The binder covered an exposed strand edge, an adjoining loop and part of a helix on a Streptomyces protein containing a glycoside hydrolase family 20 zincin-like fold domain. All structures and binding outcomes here were computed, not measured.

Target sequence: MPAPTDWTPGPGHYRHTRATRLVADGPEERRVAGTLADDLRAAGHGTVPAVRGGARTGDIVIDVRPDRASLNTEGYELRSGARLSVTAATDTGTFCGTRTVLQLLGRP

Starting nanobody, numbered sequentially along the chain: QVQLVESGGGVVQPGRSLRLSCAASGSVSSIGNMGWYRQAPGKQRELVASIIITIGLTNYADSVKGRFTISRDNSKNTMYLQMNSLKPEDTAVYYCYANDYNIIRVGGPPDDAYWGQGTQVTVSS

At the start, the binder's CDR3 lay along the strand, pairing the backbones of Asn102, Ile104 and Val106 with target Ser80, Leu78 and Tyr76. Binder Arg105 and Asp112 formed salt bridges with target Glu77 and Arg79, while Ile55 in CDR2 rested against target Gln103 on the helix. Each mutant was made from the best design so far and compared with it.

For G107Q, the predicted outcome was a loss of affinity. Binder Gly107 had hydrogen-bonded through its backbone to Asn72 in the target loop. Glutamine instead used its side chain to bond to the backbone of target Ser70 and Asn72, apparently a poor exchange.

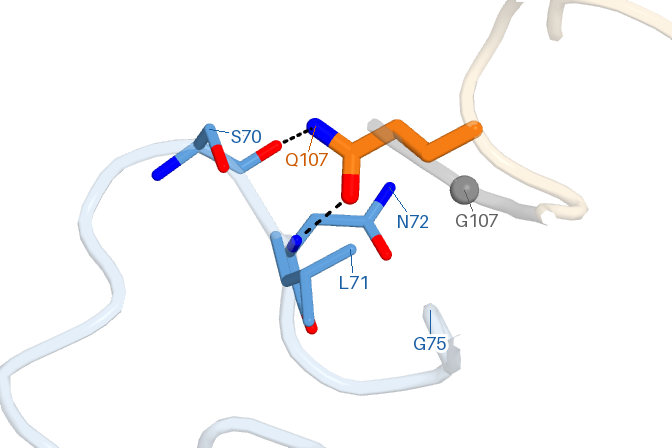
G107Q beside target Ser70, Leu71 and Asn72, with the old side chain gray, the new one orange and target residues blue. The close-ups each come from a single predicted structure, whose polar contacts are dashed; some don't hold up in repeat predictions, and the text doesn't count them.

R105D/D112N left the modelled hold on the target far looser. No reliable pose emerged. The substitutions removed the binder's salt bridges to target Glu77 and Arg79, and the new aspartate may have repelled Glu77, though their effects could not be separated.

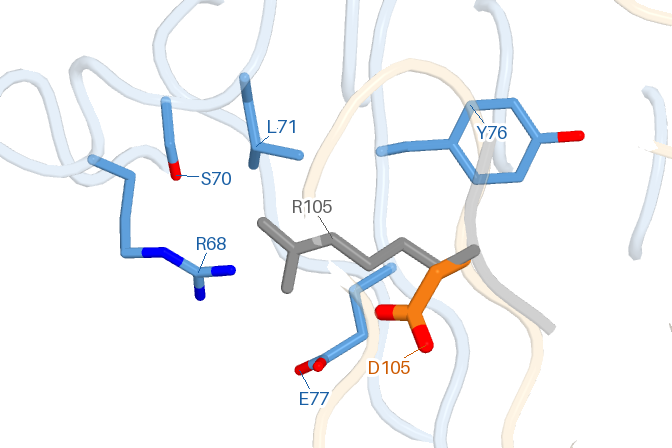
R105D with target Arg68, Leu71 and Glu77.

Once G107R was introduced, the nanobody became a much weaker binder in the prediction. It could not be placed with confidence, suggesting that a long, charged side chain fitted badly where glycine had approached target Asn72.

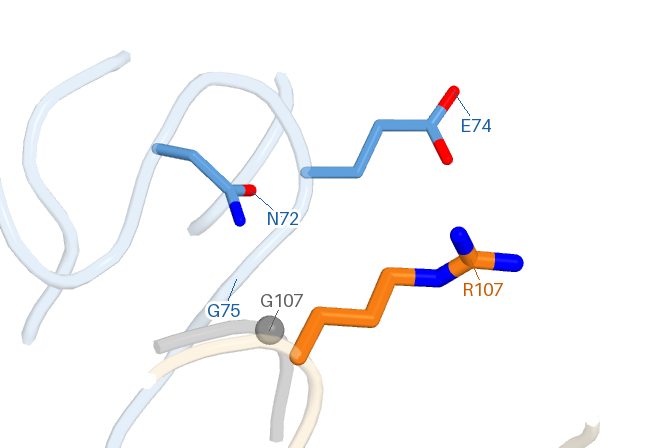
G107R with target Asn72, Glu74 and Gly75.

The R105Q mutant was expected to bind about as well as the best design so far. Glutamine kept contact with target Leu71 but gave up the salt bridge to Glu77 and the hydrogen bond to Ser70. Removing a positive charge near target Arg68 may have offset those losses. The starting design was retained.

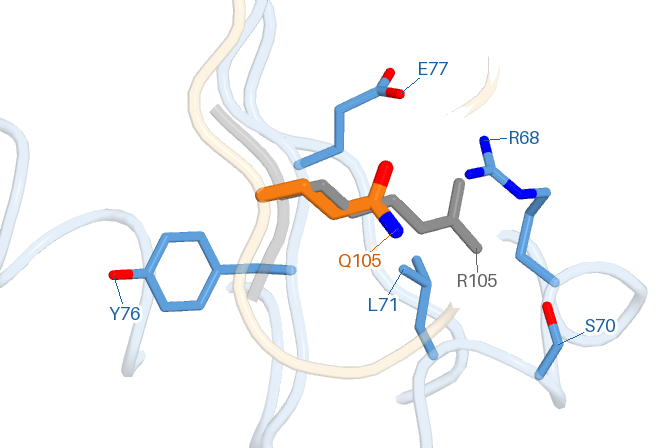
R105Q with target Arg68, Ser70, Leu71 and Glu77.

T54Q/G107A/G108W improved predicted binding, and all three substitutions were carried forward. Binder Gly108 had only grazed the loop, whereas tryptophan spread across target Arg68, Ser70, Gly75, Tyr76, Glu77, Thr87 and Ala88, plausibly burying surface under its broad ring. Binder Ala107 moved its backbone bonds from target Asn72 to Ser70 and Leu71, and Gln54 in CDR2 settled against target Leu104. This mutant alone could not apportion the gain.

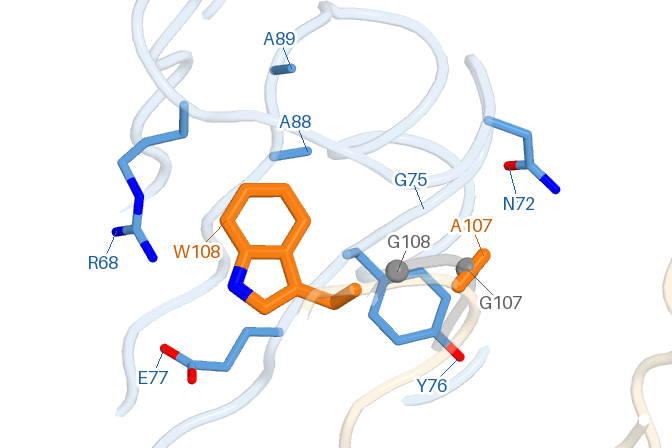
G108W and G107A with target Arg68, Asn72, Tyr76, Glu77 and Ala88.

Q54V/N102S/I103T rendered the binder less sticky in the model. Ser102 preserved the backbone bond to target Ser80, and Thr103 hydrogen-bonded to target Arg79. However, Val54 scarcely reached target Leu104, and binder Ile104 lost its packing against target Leu78 and Leu104. The lost nonpolar contact may have outweighed the new bond.

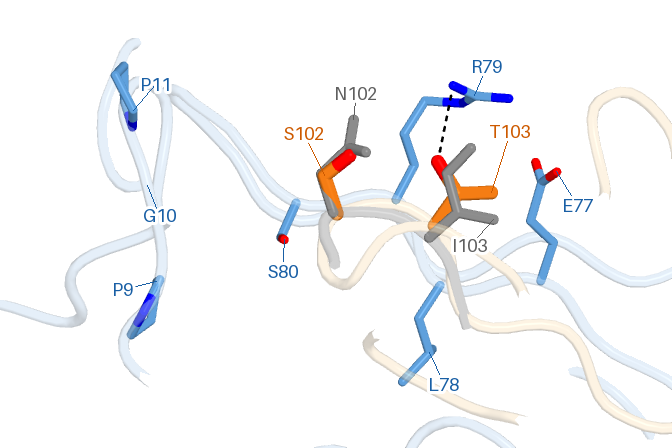
N102S and I103T with target Glu77, Leu78, Arg79 and Ser80.

For N102Q/A107T/P109Y, the prediction was a large loss of affinity. Binder Gln102 gained a hydrogen bond to target His13, and Thr107 gained bonds to target Asn72 and Gly75. Tyr109, though, lost proline's contact with target Ala69. Proline restricts backbone motion and may have helped shape CDR3, but its replacement was not tested alone.

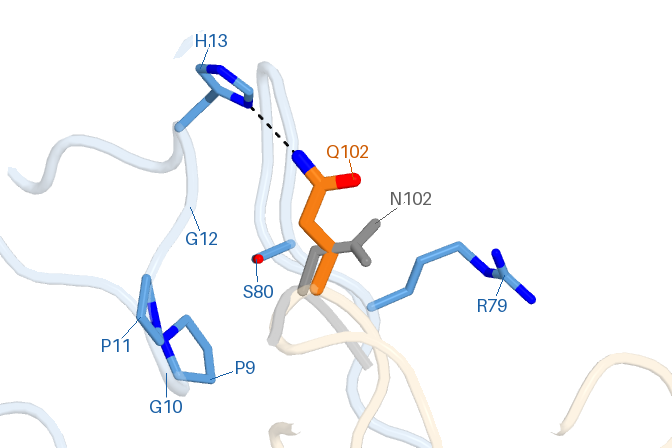
N102Q with target His13, Arg79 and Ser80.

W108G left the computed hold on the target looser. Restoring glycine traded the ring's broad contact for a backbone bond to target Ser70, and binder Ala107 lost its backbone bond to target Leu71. This reversal isolated Trp108 as a contributor to the earlier predicted gain.

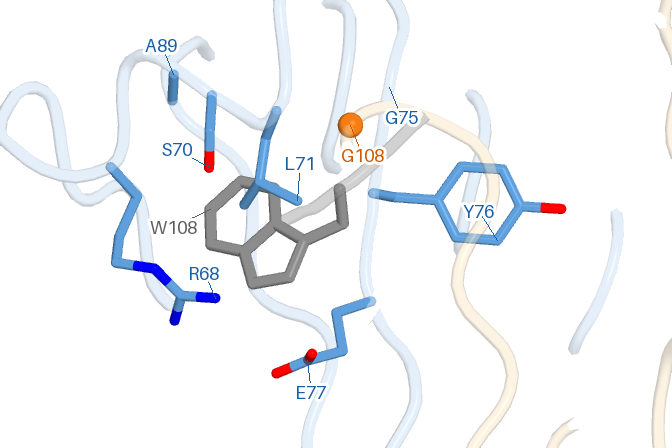
W108G with target Arg68, Ser70, Tyr76 and Glu77.

With Q54N/P109L, the nanobody became a much weaker predicted binder. The shorter Asn54 touched target Pro9 instead of Leu104, and Leu109 lay against target Leu71 where proline had met Ala69. New contacts from binder Leu57 to target Thr100 and Gln103 evidently did not compensate. Either substitution could have been responsible.

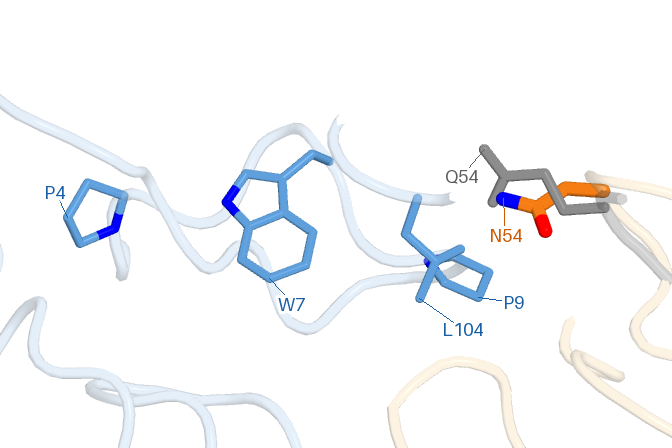
Q54N with target Trp7, Pro9 and Leu104.

The W108T/P109L mutant was expected to bind far more weakly than the best design so far. Of the target surface that tryptophan had covered, threonine reached only Gly75 and Tyr76. Binder Leu109 contacted target Ala69 and Leu71, so any cost of replacing proline may have come from loop shape more than from lost packing.

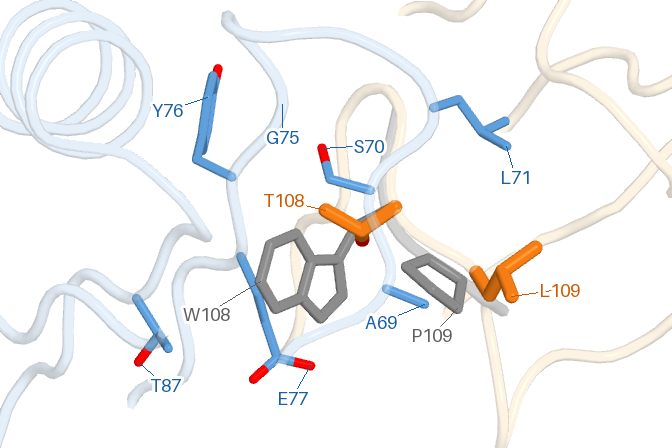
W108T and P109L with target Ala69, Leu71, Gly75 and Tyr76.

I52S/Q54F severely impaired predicted binding. No dependable pose remained to explain why. In CDR2, Ile52 had only brushed target Tyr76 and Thr100 but may have supported its own loop, or phenylalanine may have fitted poorly where Gln54 had met target Leu104.

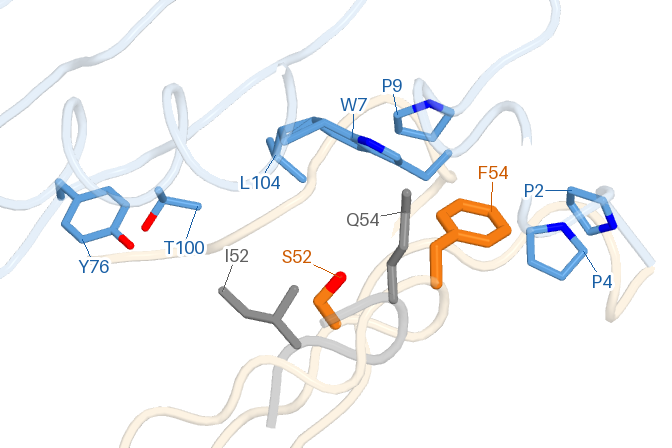
Q54F and I52S with target Tyr76, Thr100 and Leu104.

Y101W/R105S made the binder stickier in the model, and both substitutions were kept. Binder Tyr101 had touched target Pro9 and Gly10, whereas the larger tryptophan lay along target Thr8 and Gly10 through His13. Ser105 gave up the salt bridge to target Glu77 but also removed a like charge near target Arg79. Wider packing, reduced repulsion or both could have helped.

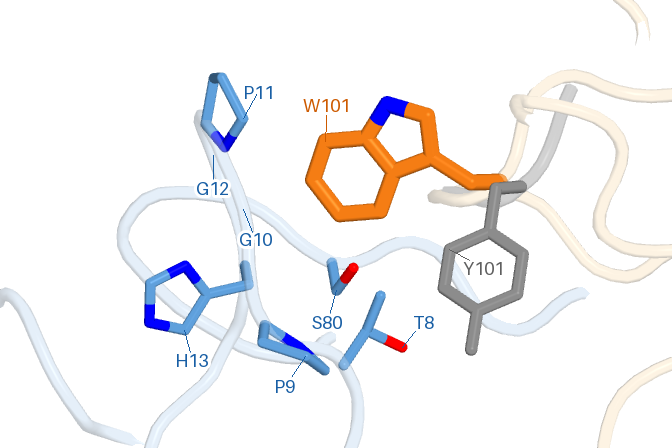
Y101W along target Thr8 through His13.

For N99L, the predicted outcome was lower affinity. Neither side chain at this CDR3 position made steady contact with the target, so direct contacts did not explain the result. The effect may have been indirect, since binder Gln54 and Ile104 both lost contacts with target Trp7.

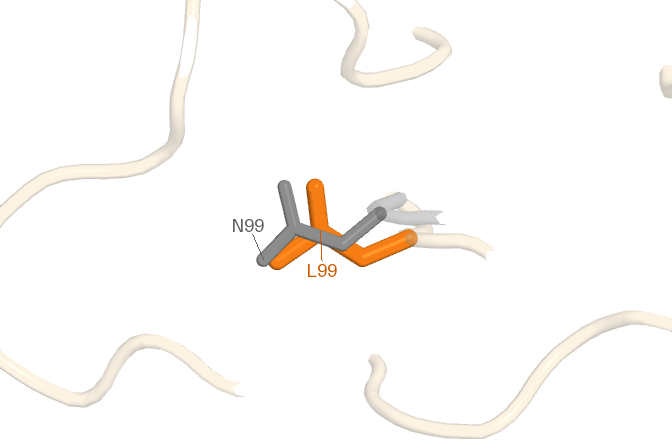
N99L, with no target residue close enough to be drawn.

I55W/I103S left the predicted grip far looser. The pose shifted, with Trp55 retaining contact with target Leu104 but not Gln103. Ser103 hardly touched target Glu77 and Arg79, against which isoleucine had packed. Added bulk at the helix and lost bulk at the strand were both plausible causes.

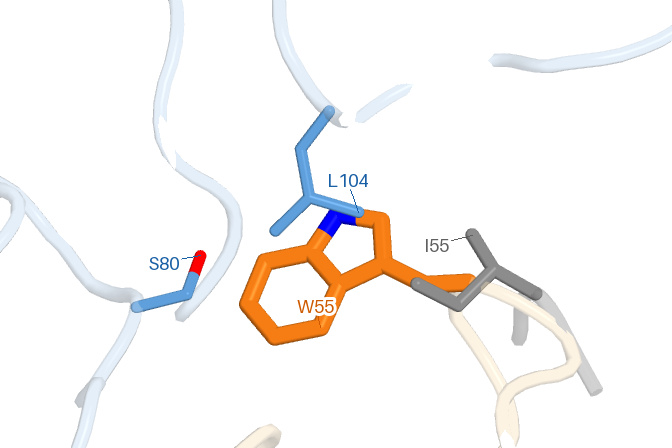
I55W with target Ser80 and Leu104, the old binder laid onto the new pose.

Once A107N was introduced, the nanobody became a tighter predicted binder, and the substitution was carried forward. Asparagine kept alanine's backbone bonds to target Ser70 and Leu71 while adding contact with target Asn72. It seemed compact enough to fill space without disturbing the backbone. In the binder's framework, Leu47 took over from Tyr37 against target Leu71.

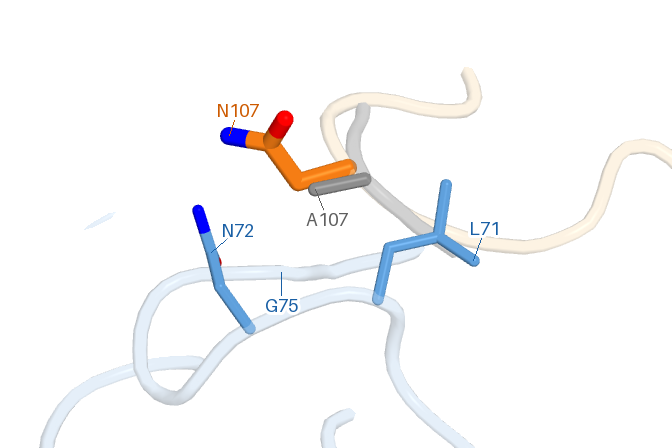
A107N with target Leu71, Asn72 and Gly75.

Q54G/N102G/N107K rendered the modelled binder much less sticky. Lys107 formed a salt bridge with target Glu74 but lost the backbone bonds to target Ser70 and Leu71. Gly54 lost the packing against target Leu104, and Gly102 kept only its backbone pairing with target Ser80. The new charge pair apparently could not repay these combined losses.

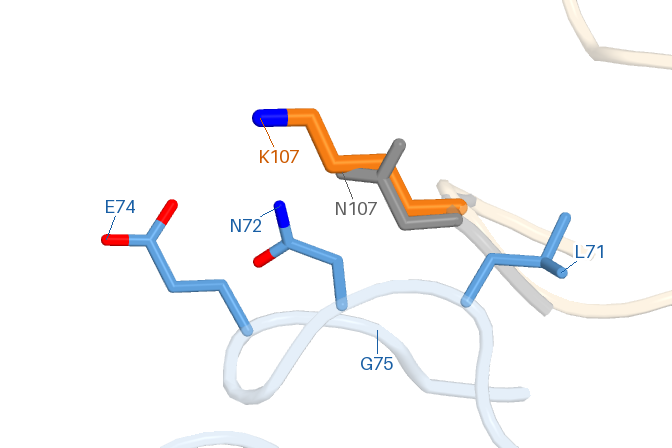
N107K with target Leu71, Asn72 and Glu74.

The W101G/W108Y mutant was expected to bind on par with the best design so far and was not adopted. Tyr108 still covered target Ser70, Gly75, Tyr76, Glu77 and Ala88, while Gly101 gave up contact with target His13. Unless opposing effects cancelled, another aromatic ring could serve at binder position 108, and the ring at 101 was dispensable.

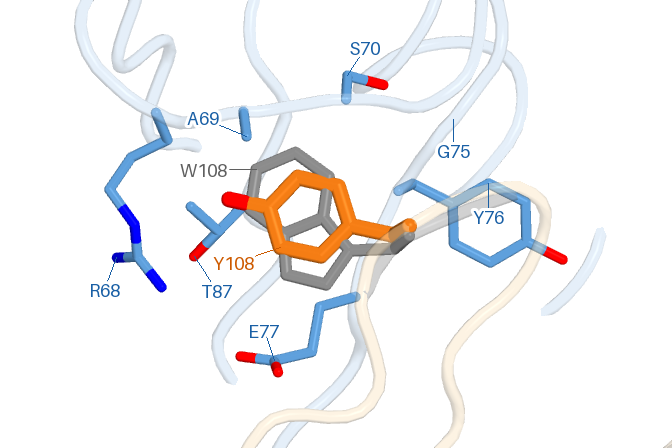
W108Y with target Ser70, Gly75, Tyr76 and Glu77.

Q54V/W101Y/W108G greatly impaired computed binding. Val54 and Tyr101 both contacted target Trp7, leaving target Leu104 and His13. Gly108 only skimmed the loop, and binder Asn107 lost its bond to target Ser70. Removing the ring at 108 had hurt on its own before, so it probably explained part of this loss.

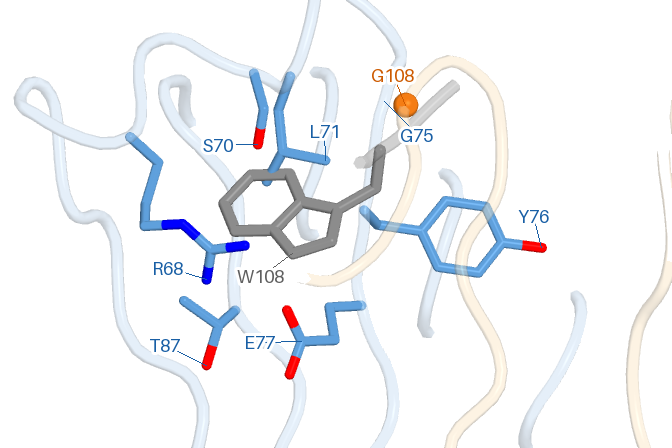
W108G with target Arg68, Ser70, Leu71 and Tyr76.

The best design overall carried T54Q/Y101W/R105S/G107N/G108W. It was predicted to bind far better than the start, with a confidently modelled interface.

Final sequence: QVQLVESGGGVVQPGRSLRLSCAASGSVSSIGNMGWYRQAPGKQRELVASIIIQIGLTNYADSVKGRFTISRDNSKNTMYLQMNSLKPEDTAVYYCYANDWNIISVNWPPDDAYWGQGTQVTVSS

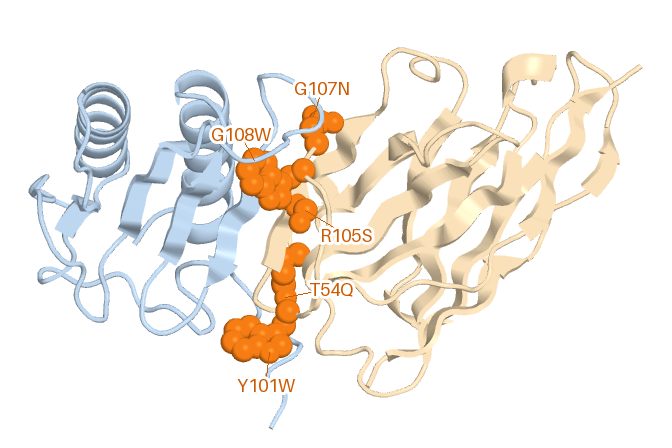
The whole final complex, with the target pale blue, the binder pale orange and side chains that differ from the start as orange spheres.

The predictions favored a CDR3 that paired its backbone at positions 102, 104 and 106 with target Ser80, Leu78 and Tyr76, with nonpolar Ile103, Ile104 and Val106 packing along that strand. The clearest side-chain preferences were an aromatic ring at binder position 108, lying across target Gly75 to Glu77, and a compact asparagine at 107 that preserved backbone bonds to the target loop. Around this core, binder Gln54 and Ile55 covered the helix near target Leu104, and binder Asp111 and Asp112 formed salt bridges with target Arg68 and Arg79, although none of these was tested alone. Binder position 105 needed no positive charge, and 101 appeared tolerant.

The predictions disfavored long side chains at binder position 107, loss of the ring at 108 and leucine at 99. Every mutant that replaced binder Pro109, Ile103 or Gln54 also fared worse, though always alongside other substitutions. New hydrogen bonds or salt bridges did not by themselves ensure a predicted gain, particularly where backbone bonding or nonpolar packing was lost with them.